A helical minibinder against an anti-sigma factor antagonist

The starting design is an 87-residue minibinder with three helices. It lays its third helix across a mostly helical face of the target, an anti-sigma factor antagonist from Gammaproteobacteria, with the second helix alongside. All structures and binding outcomes here are computational, predicted by a model for each variant rather than measured.

The target sequence is: MSMKEHSLNGFKAISLAGDFDAHTVEQTRTEFANLVEADSENLVFDMADVTFIDSSGIGALVFLFKRLSVEKRTMCLVGLSGQPARLISLLRIDQVIETHDSMSHFLKQSDKQFTQPATVGS

The starting binder sequence is: DEELKEEAKELKKEFKKLFKKFKKLVKGKKKIGEKLKLPEKTIEDMGKRLTSPEDIEEFIALLELQIEIAEKEMKEAEEEEEEEEEQ

The middle of the interface is largely nonpolar. On the binder's third helix, Ala61, Leu62, Leu65 and Ile69 cover a patch that includes the target's Ile58, Val62, Phe63, Ile93 and Val96. From the second helix, Thr42, Ile43 and Met46 meet the region around the target's Leu90 and Leu91. Salt bridges flank this core: the target's Arg29 pairs with binder Asp55 and Glu58, and its Arg92 pairs with binder Glu73. Every mutation is in the binder, and each mutant is compared with the best design so far, which we call the template.

We begin with Glu3Ser, which shortens a first-helix residue that has no lasting contact with the target. No effect on affinity is expected. Serine makes no steady contact either, so the charge at this remote position probably matters little. The starting design remains the template.

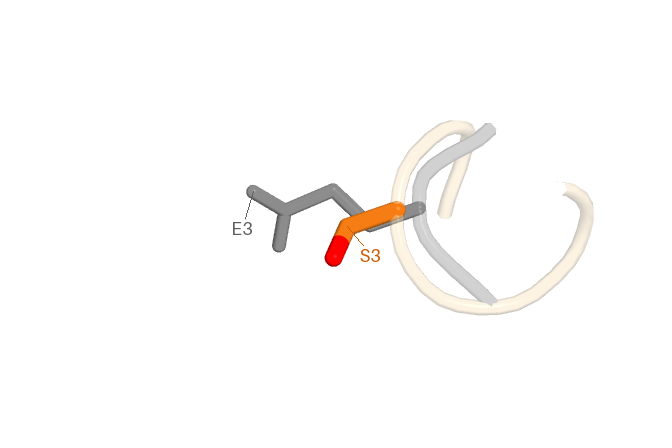
Glu3Ser, with the old side chain in gray and the new one in orange; target residues, blue in close-ups, are too distant to appear here. The close-ups each come from a single predicted structure, whose polar contacts are dashed; some don't hold up in repeat predictions, and the text doesn't count them.

Now consider Glu58Tyr, on the third helix. Besides its salt bridge to the target's Arg29, the glutamate lies against target Gly59, Ala60 and Phe63. Frankly, this mutant looks like a large step backward in predicted binding. Tyrosine keeps those neighbors, reaches target Val25, and both touches and hydrogen-bonds to Arg29, but it cannot form a salt bridge. The extra packing apparently does not repay the loss of the charge pair, and Glu58 stays.

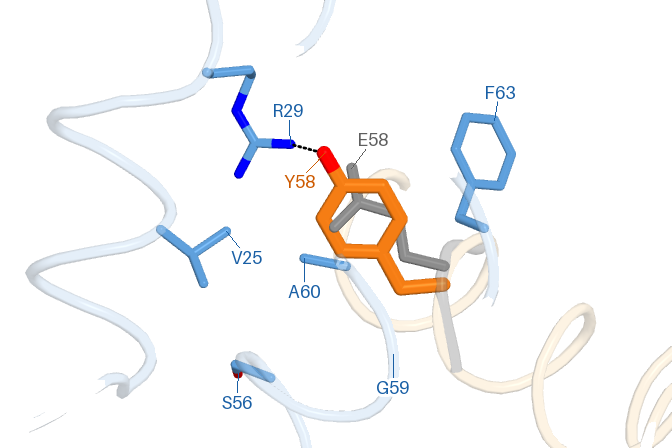
Glu58Tyr among the target's Val25, Arg29, Ser56, Gly59, Ala60 and Phe63.

Lys37Gln removes a positive charge from the second helix, where the lysine has no regular partner on the target. Predicted affinity holds at the template's level. The glutamine only grazes the target's Arg92, presumably too lightly to matter, and the mutation is not kept.

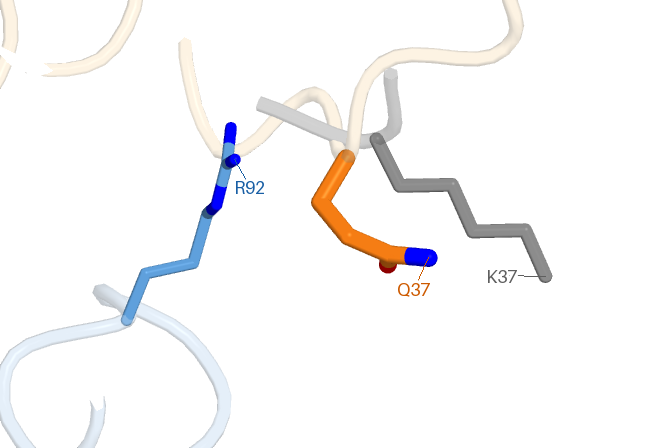
Lys37Gln near the target's Arg92.

Glu73Met puts a flexible, nonpolar side chain in place of the third-helix glutamate that forms a salt bridge with the target's Arg92. The computed change in binding is an increase. Methionine now rests against that arginine. Elsewhere, binder Lys35 gains a backbone hydrogen bond to it, and binder Leu62 and Gln66 settle against target Leu91.

An arginine offers a hydrocarbon stem and a flat face as well as a charge. A slender methionine may fit along these surfaces, while a salt bridge exposed to water is often worth little. The Glu73Met mutant becomes the template.

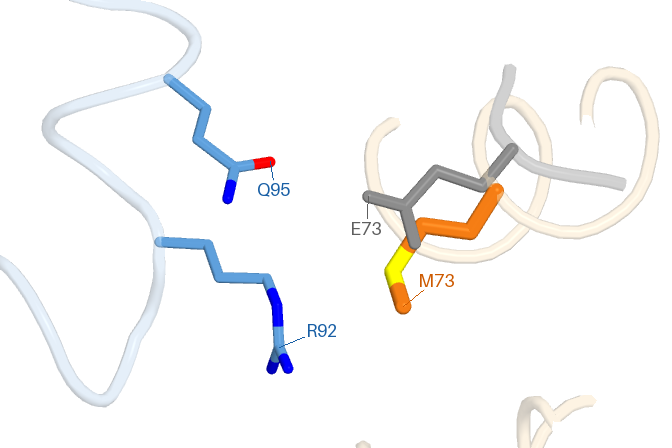
Glu73Met beside the target's Arg92 and Gln95.

Glu58Tyr is next made on this new template, where the glutamate still pairs with target Arg29 and touches target Gly59, Ala60 and Phe63. According to the model, binding moves sharply downward. The ring covers the target's Val25, Gly59, Ala60 and Phe63 but has no steady hold on Arg29, and binder Asp55 loses its hydrogen bond to target Ser56. The missing salt bridge is again the likely cost, and the template is unchanged.

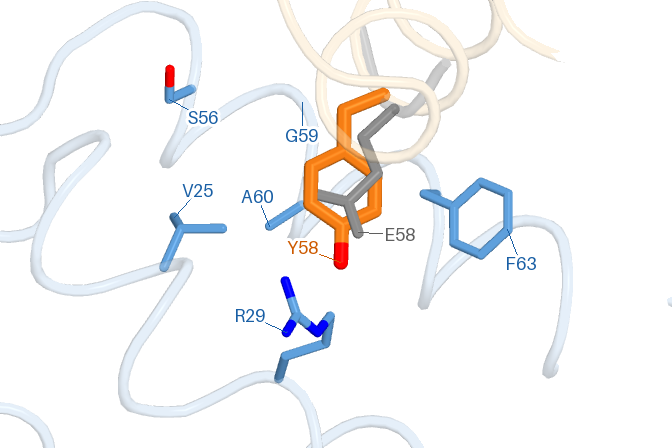
Glu58Tyr in the Met73 background, with the target's Val25, Arg29, Ser56 and Phe63 among its neighbors.

Asp55Asn exchanges an acid for an amide of nearly the same size, near the start of the third helix. The aspartate makes a salt bridge with the target's Arg29 and a hydrogen bond to its Ser56. For this mutant, binding is predicted to improve. Asparagine keeps neither bond and merely brushes Arg29. Packing shifts around it: binder Phe59 gains target Ser56, binder Leu62 trades target Leu91 and Ile93 for Gly59, and binder Thr42 moves from target Leu90 to Leu91.

These contacts do not clearly explain the gain. One possibility is that, with binder Glu54 and Glu58 already close to the arginine, another acid crowds like charges together, and a small neutral residue sits more easily. The template now carries Asp55Asn + Glu73Met.

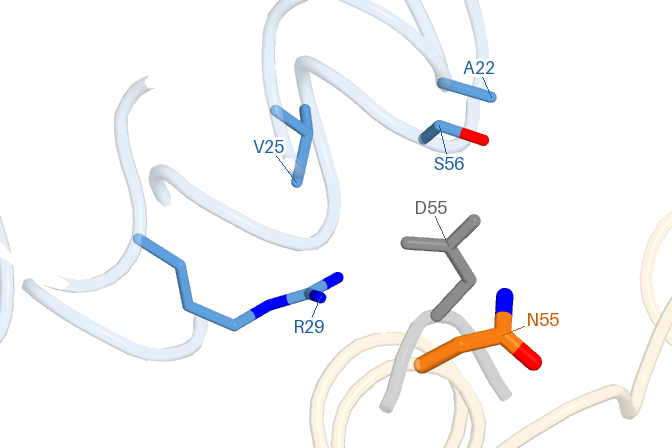
Asp55Asn with the target's Ala22, Val25, Arg29 and Ser56.

Gln66Asn keeps an amide on the third helix but shortens its reach by one carbon. The glutamine leans on the target's Leu91 and hydrogen-bonds to that residue's backbone. The expected effect on affinity is detrimental. Asparagine scarcely reaches Leu91, and the hydrogen bond is gone. A backbone partner has little freedom to move toward a shorter side chain, so length probably matters here. Gln66 is retained.

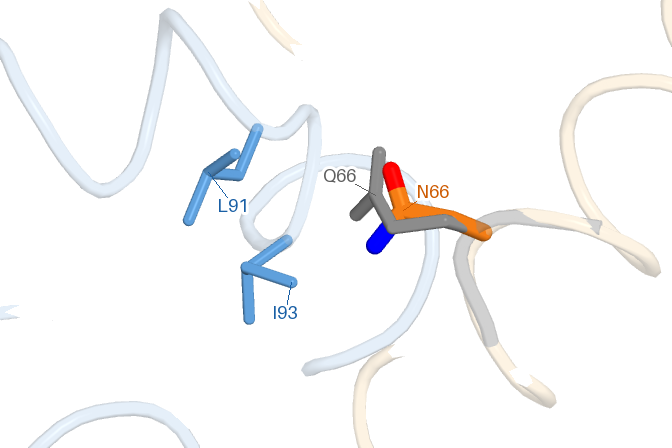
Gln66Asn next to the target's Leu91 and Ile93.

Glu64Ile places a branched, nonpolar residue on the third helix, where the template's glutamate forms a salt bridge with the target's Lys66. In the prediction, this mutant looks like a major setback. Isoleucine makes only glancing contact with the lysine. Binder Asn55 picks up a hydrogen bond to target Arg29, but binder Phe59 and Leu62 lose touch with target Ser56 and Gly59, respectively. Unlike methionine at binder position 73, isoleucine seems to give up a charge pair without supplying useful packing in return. Glu64 stays.

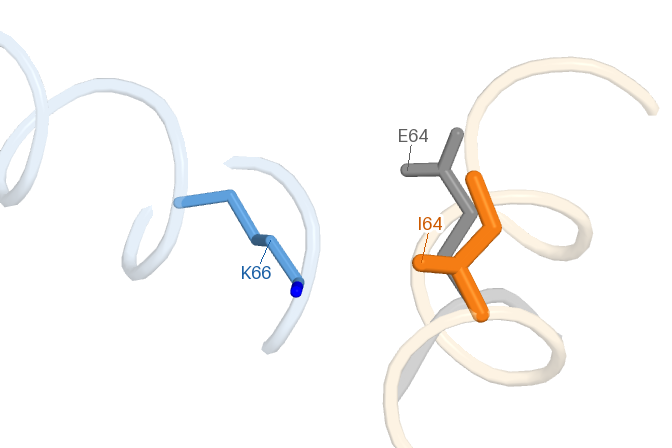
Glu64Ile opposite the target's Lys66.

Glu58Tyr now comes up in the presence of Asn55. The glutamate has its familiar contacts, the salt bridge to target Arg29 and packing against target Gly59, Ala60 and Phe63. Modelled affinity is diminished relative to the template, though the drop is less severe than before. Tyrosine keeps the packing, adds target Val25, and lies against Arg29 with a hydrogen bond to it. The same direction of change in three backgrounds suggests that this site prefers a negative charge to a larger neutral ring. The template keeps its glutamate.

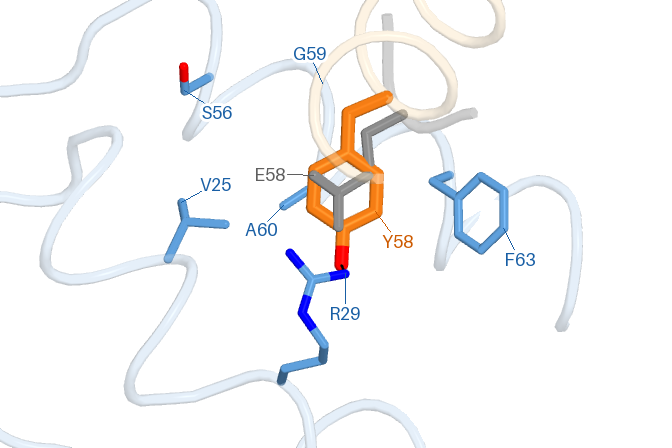
Glu58Tyr in the Asn55 and Met73 background, shown with target residues including Val25, Arg29, Gly59 and Phe63.

Leu38Val trims a second-helix side chain that rests on the target's Leu90. The calculation shows essentially no change in binding. Valine still reaches Leu90, so the extra length of leucine appears dispensable. With no gain, the mutation is not carried forward.

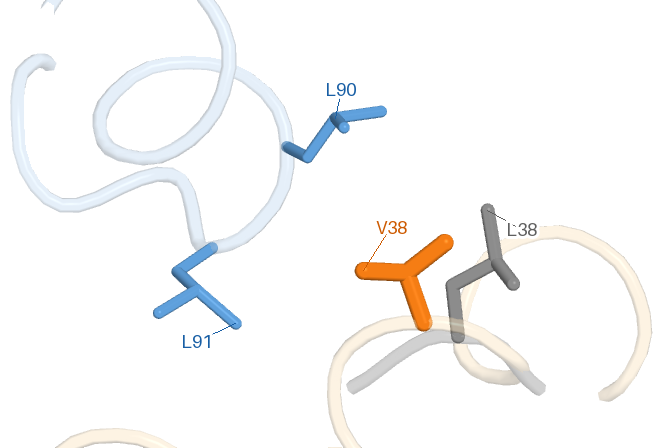
Leu38Val beside the target's Leu90 and Leu91.

Leu38Glu puts a charge at that same contact with target Leu90. By the model's account, binding moves neither up nor down to any real degree. Glutamate also lies against Leu90, perhaps using its hydrocarbon portion while the acid faces water. That leucine, valine and glutamate all serve suggests a tolerant position at the rim of the interface. Leu38 remains.

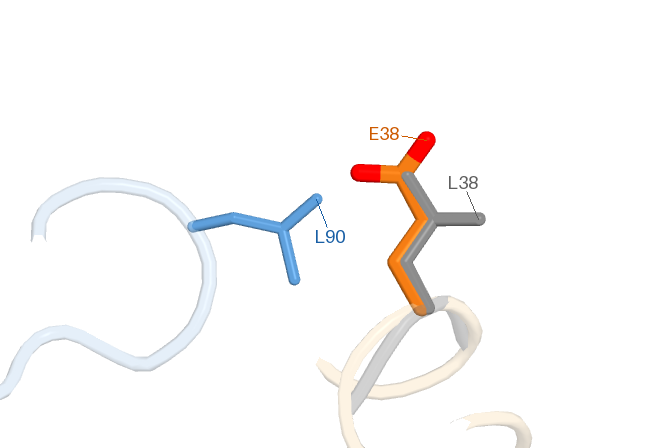
Leu38Glu beside the target's Leu90.

Glu83Gly removes a side chain from the acidic far end of the third helix, where it has no stable contact with the target. For this mutant, predicted binding persists about unchanged. Glycine makes no contact either. It tends to loosen helices, but any fraying here is probably too distant to disturb the interface. The template stands.

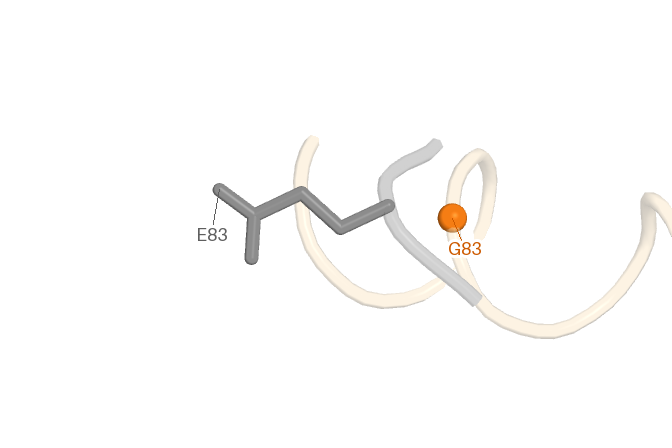
Glu83Gly, with no target residue near enough to be drawn.

Lys35Gln alters the second-helix residue that makes a backbone hydrogen bond to the target's Arg92. The expected effect on affinity is negligible. Glutamine preserves the bond, as is reasonable for an interaction made through the main chain, and this probably explains the tolerance. We continue with Lys35.

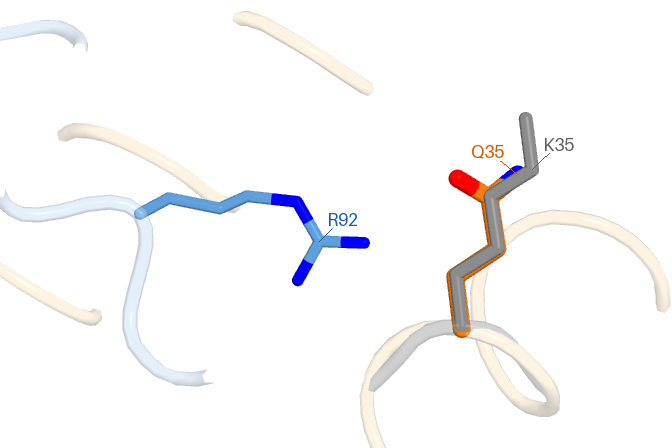
Lys35Gln with the target's Arg92.

Asn55His introduces an imidazole ring where the asparagine only skims target Arg29. On the computed evidence, this mutant looks like a long step backward. Histidine makes more contacts, pressing against the target's Ala22, Glu26 and Ser56 and hydrogen-bonding to its Glu26 and Arg29. Binder Thr42 and Leu62 regain target Leu90 and Ile93, respectively.

However, the packing of binder Phe59 on target Ser56 and of binder Leu62 on target Gly59, which arrived with asparagine, disappears. The bulkier ring may prop this end of the helix in a less favorable position. A residue can gain contacts while the interface as a whole suffers. Asn55 is kept.

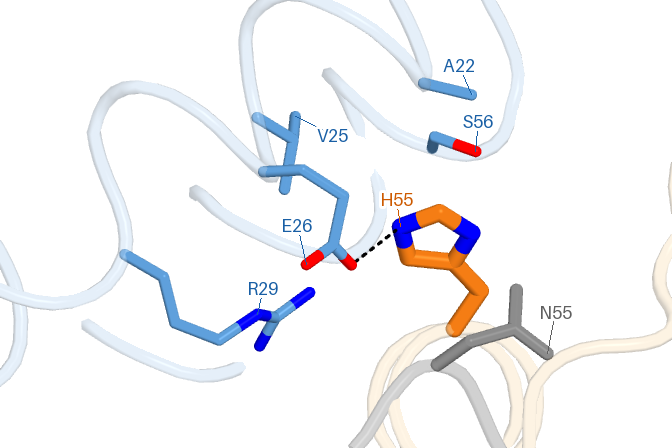
Asn55His among the target's Ala22, Val25, Glu26, Arg29 and Ser56.

Met73Phe swaps the flexible side chain lying along target Arg92 for an aromatic one. Predicted affinity falls far below the template's. Phenylalanine touches the target's Arg92 and Gln95, and binder Leu36 also meets Arg92, but binder Gln66 loses its packing against target Leu91. The contacts alone hardly account for so large a drop. Plausibly the rigid ring cannot adapt to the arginine as methionine does, so that shape matters along with nonpolar character. Met73 stays.

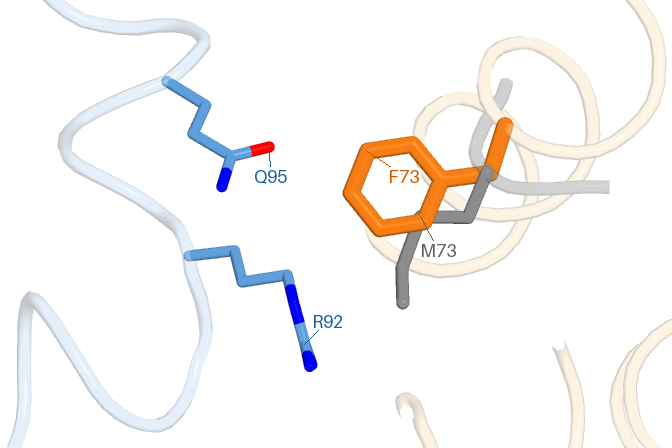
Met73Phe beside the target's Arg92 and Gln95.

Met46Tyr enlarges a second-helix residue that sits against the target's Ser55. The computed change in binding is a decrease. Tyrosine spans target Ser55 and Ser56, while binder Phe59 loses both serines and binder Leu62 loses target Gly59. The new ring seems to compete with the binder's own third helix for the same surface, and it is not adopted.

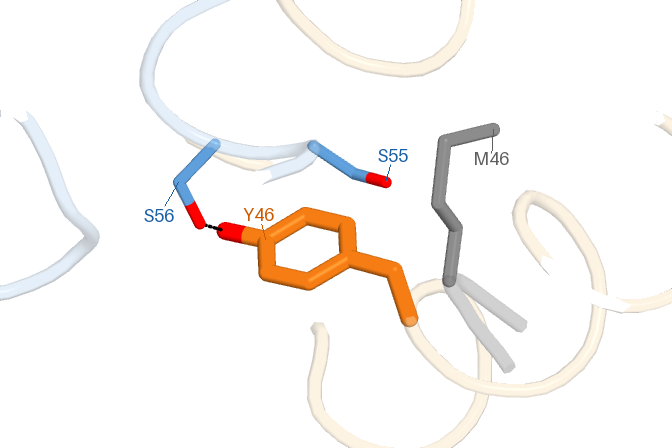
Met46Tyr with the target's Ser55 and Ser56.

Ser52Thr adds a methyl group in the loop between the second and third helices, at a serine with no persistent target contact. The model leaves binding about where it was. Threonine likewise stays clear of the target, which probably explains the indifference, and the template keeps its serine.

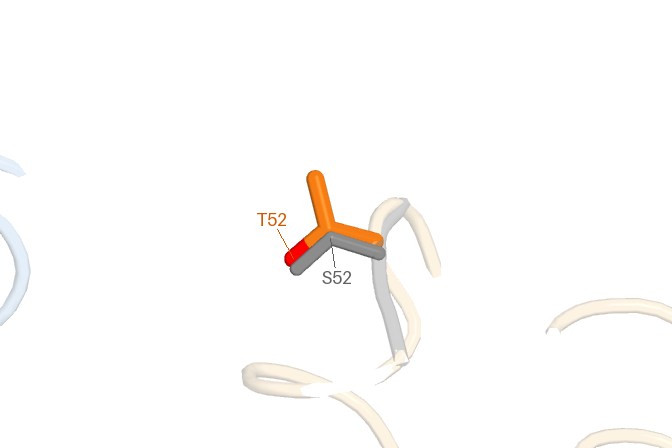
Ser52Thr, with no target residue close enough to show.

The best design overall is therefore Asp55Asn + Glu73Met. Its predicted binding is far better than that of the starting design, and its interface is modelled with confidence.

Its sequence is: DEELKEEAKELKKEFKKLFKKFKKLVKGKKKIGEKLKLPEKTIEDMGKRLTSPENIEEFIALLELQIEIAEKMMKEAEEEEEEEEEQ

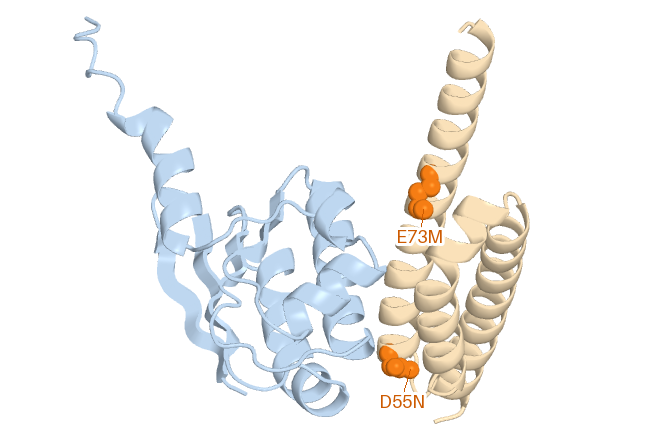
The final complex, with the target in pale blue, the binder in pale orange and the changed side chains, Asn55 and Met73, as orange spheres.

What does this target want from a binder? The predictions favor a helix with a nonpolar face, here Ala61, Leu62, Leu65 and Ile69, over the target's Ile58, Val62, Phe63 and Val96, with binder Phe59 against target Ser55 and Ser56. These binder positions are never mutated, so their role is inferred from the structures alone. Around them, the predictions favor glutamates at binder positions 58 and 64 to pair with target Arg29 and Lys66, and a glutamine at binder position 66, long enough to reach the backbone of target Leu91. Binder position 55 does best with a small neutral amide, and position 73 with a flexible nonpolar chain along target Arg92.

The changes to avoid, by these predictions, are removing the acids at binder positions 58 and 64, shortening Gln66, and placing bulky rings at binder positions 46, 55, 58 or 73, even when a ring adds contacts of its own. Binder positions 3, 35, 37, 38, 52 and 83 tolerate the substitutions tried, with no expected gain in binding.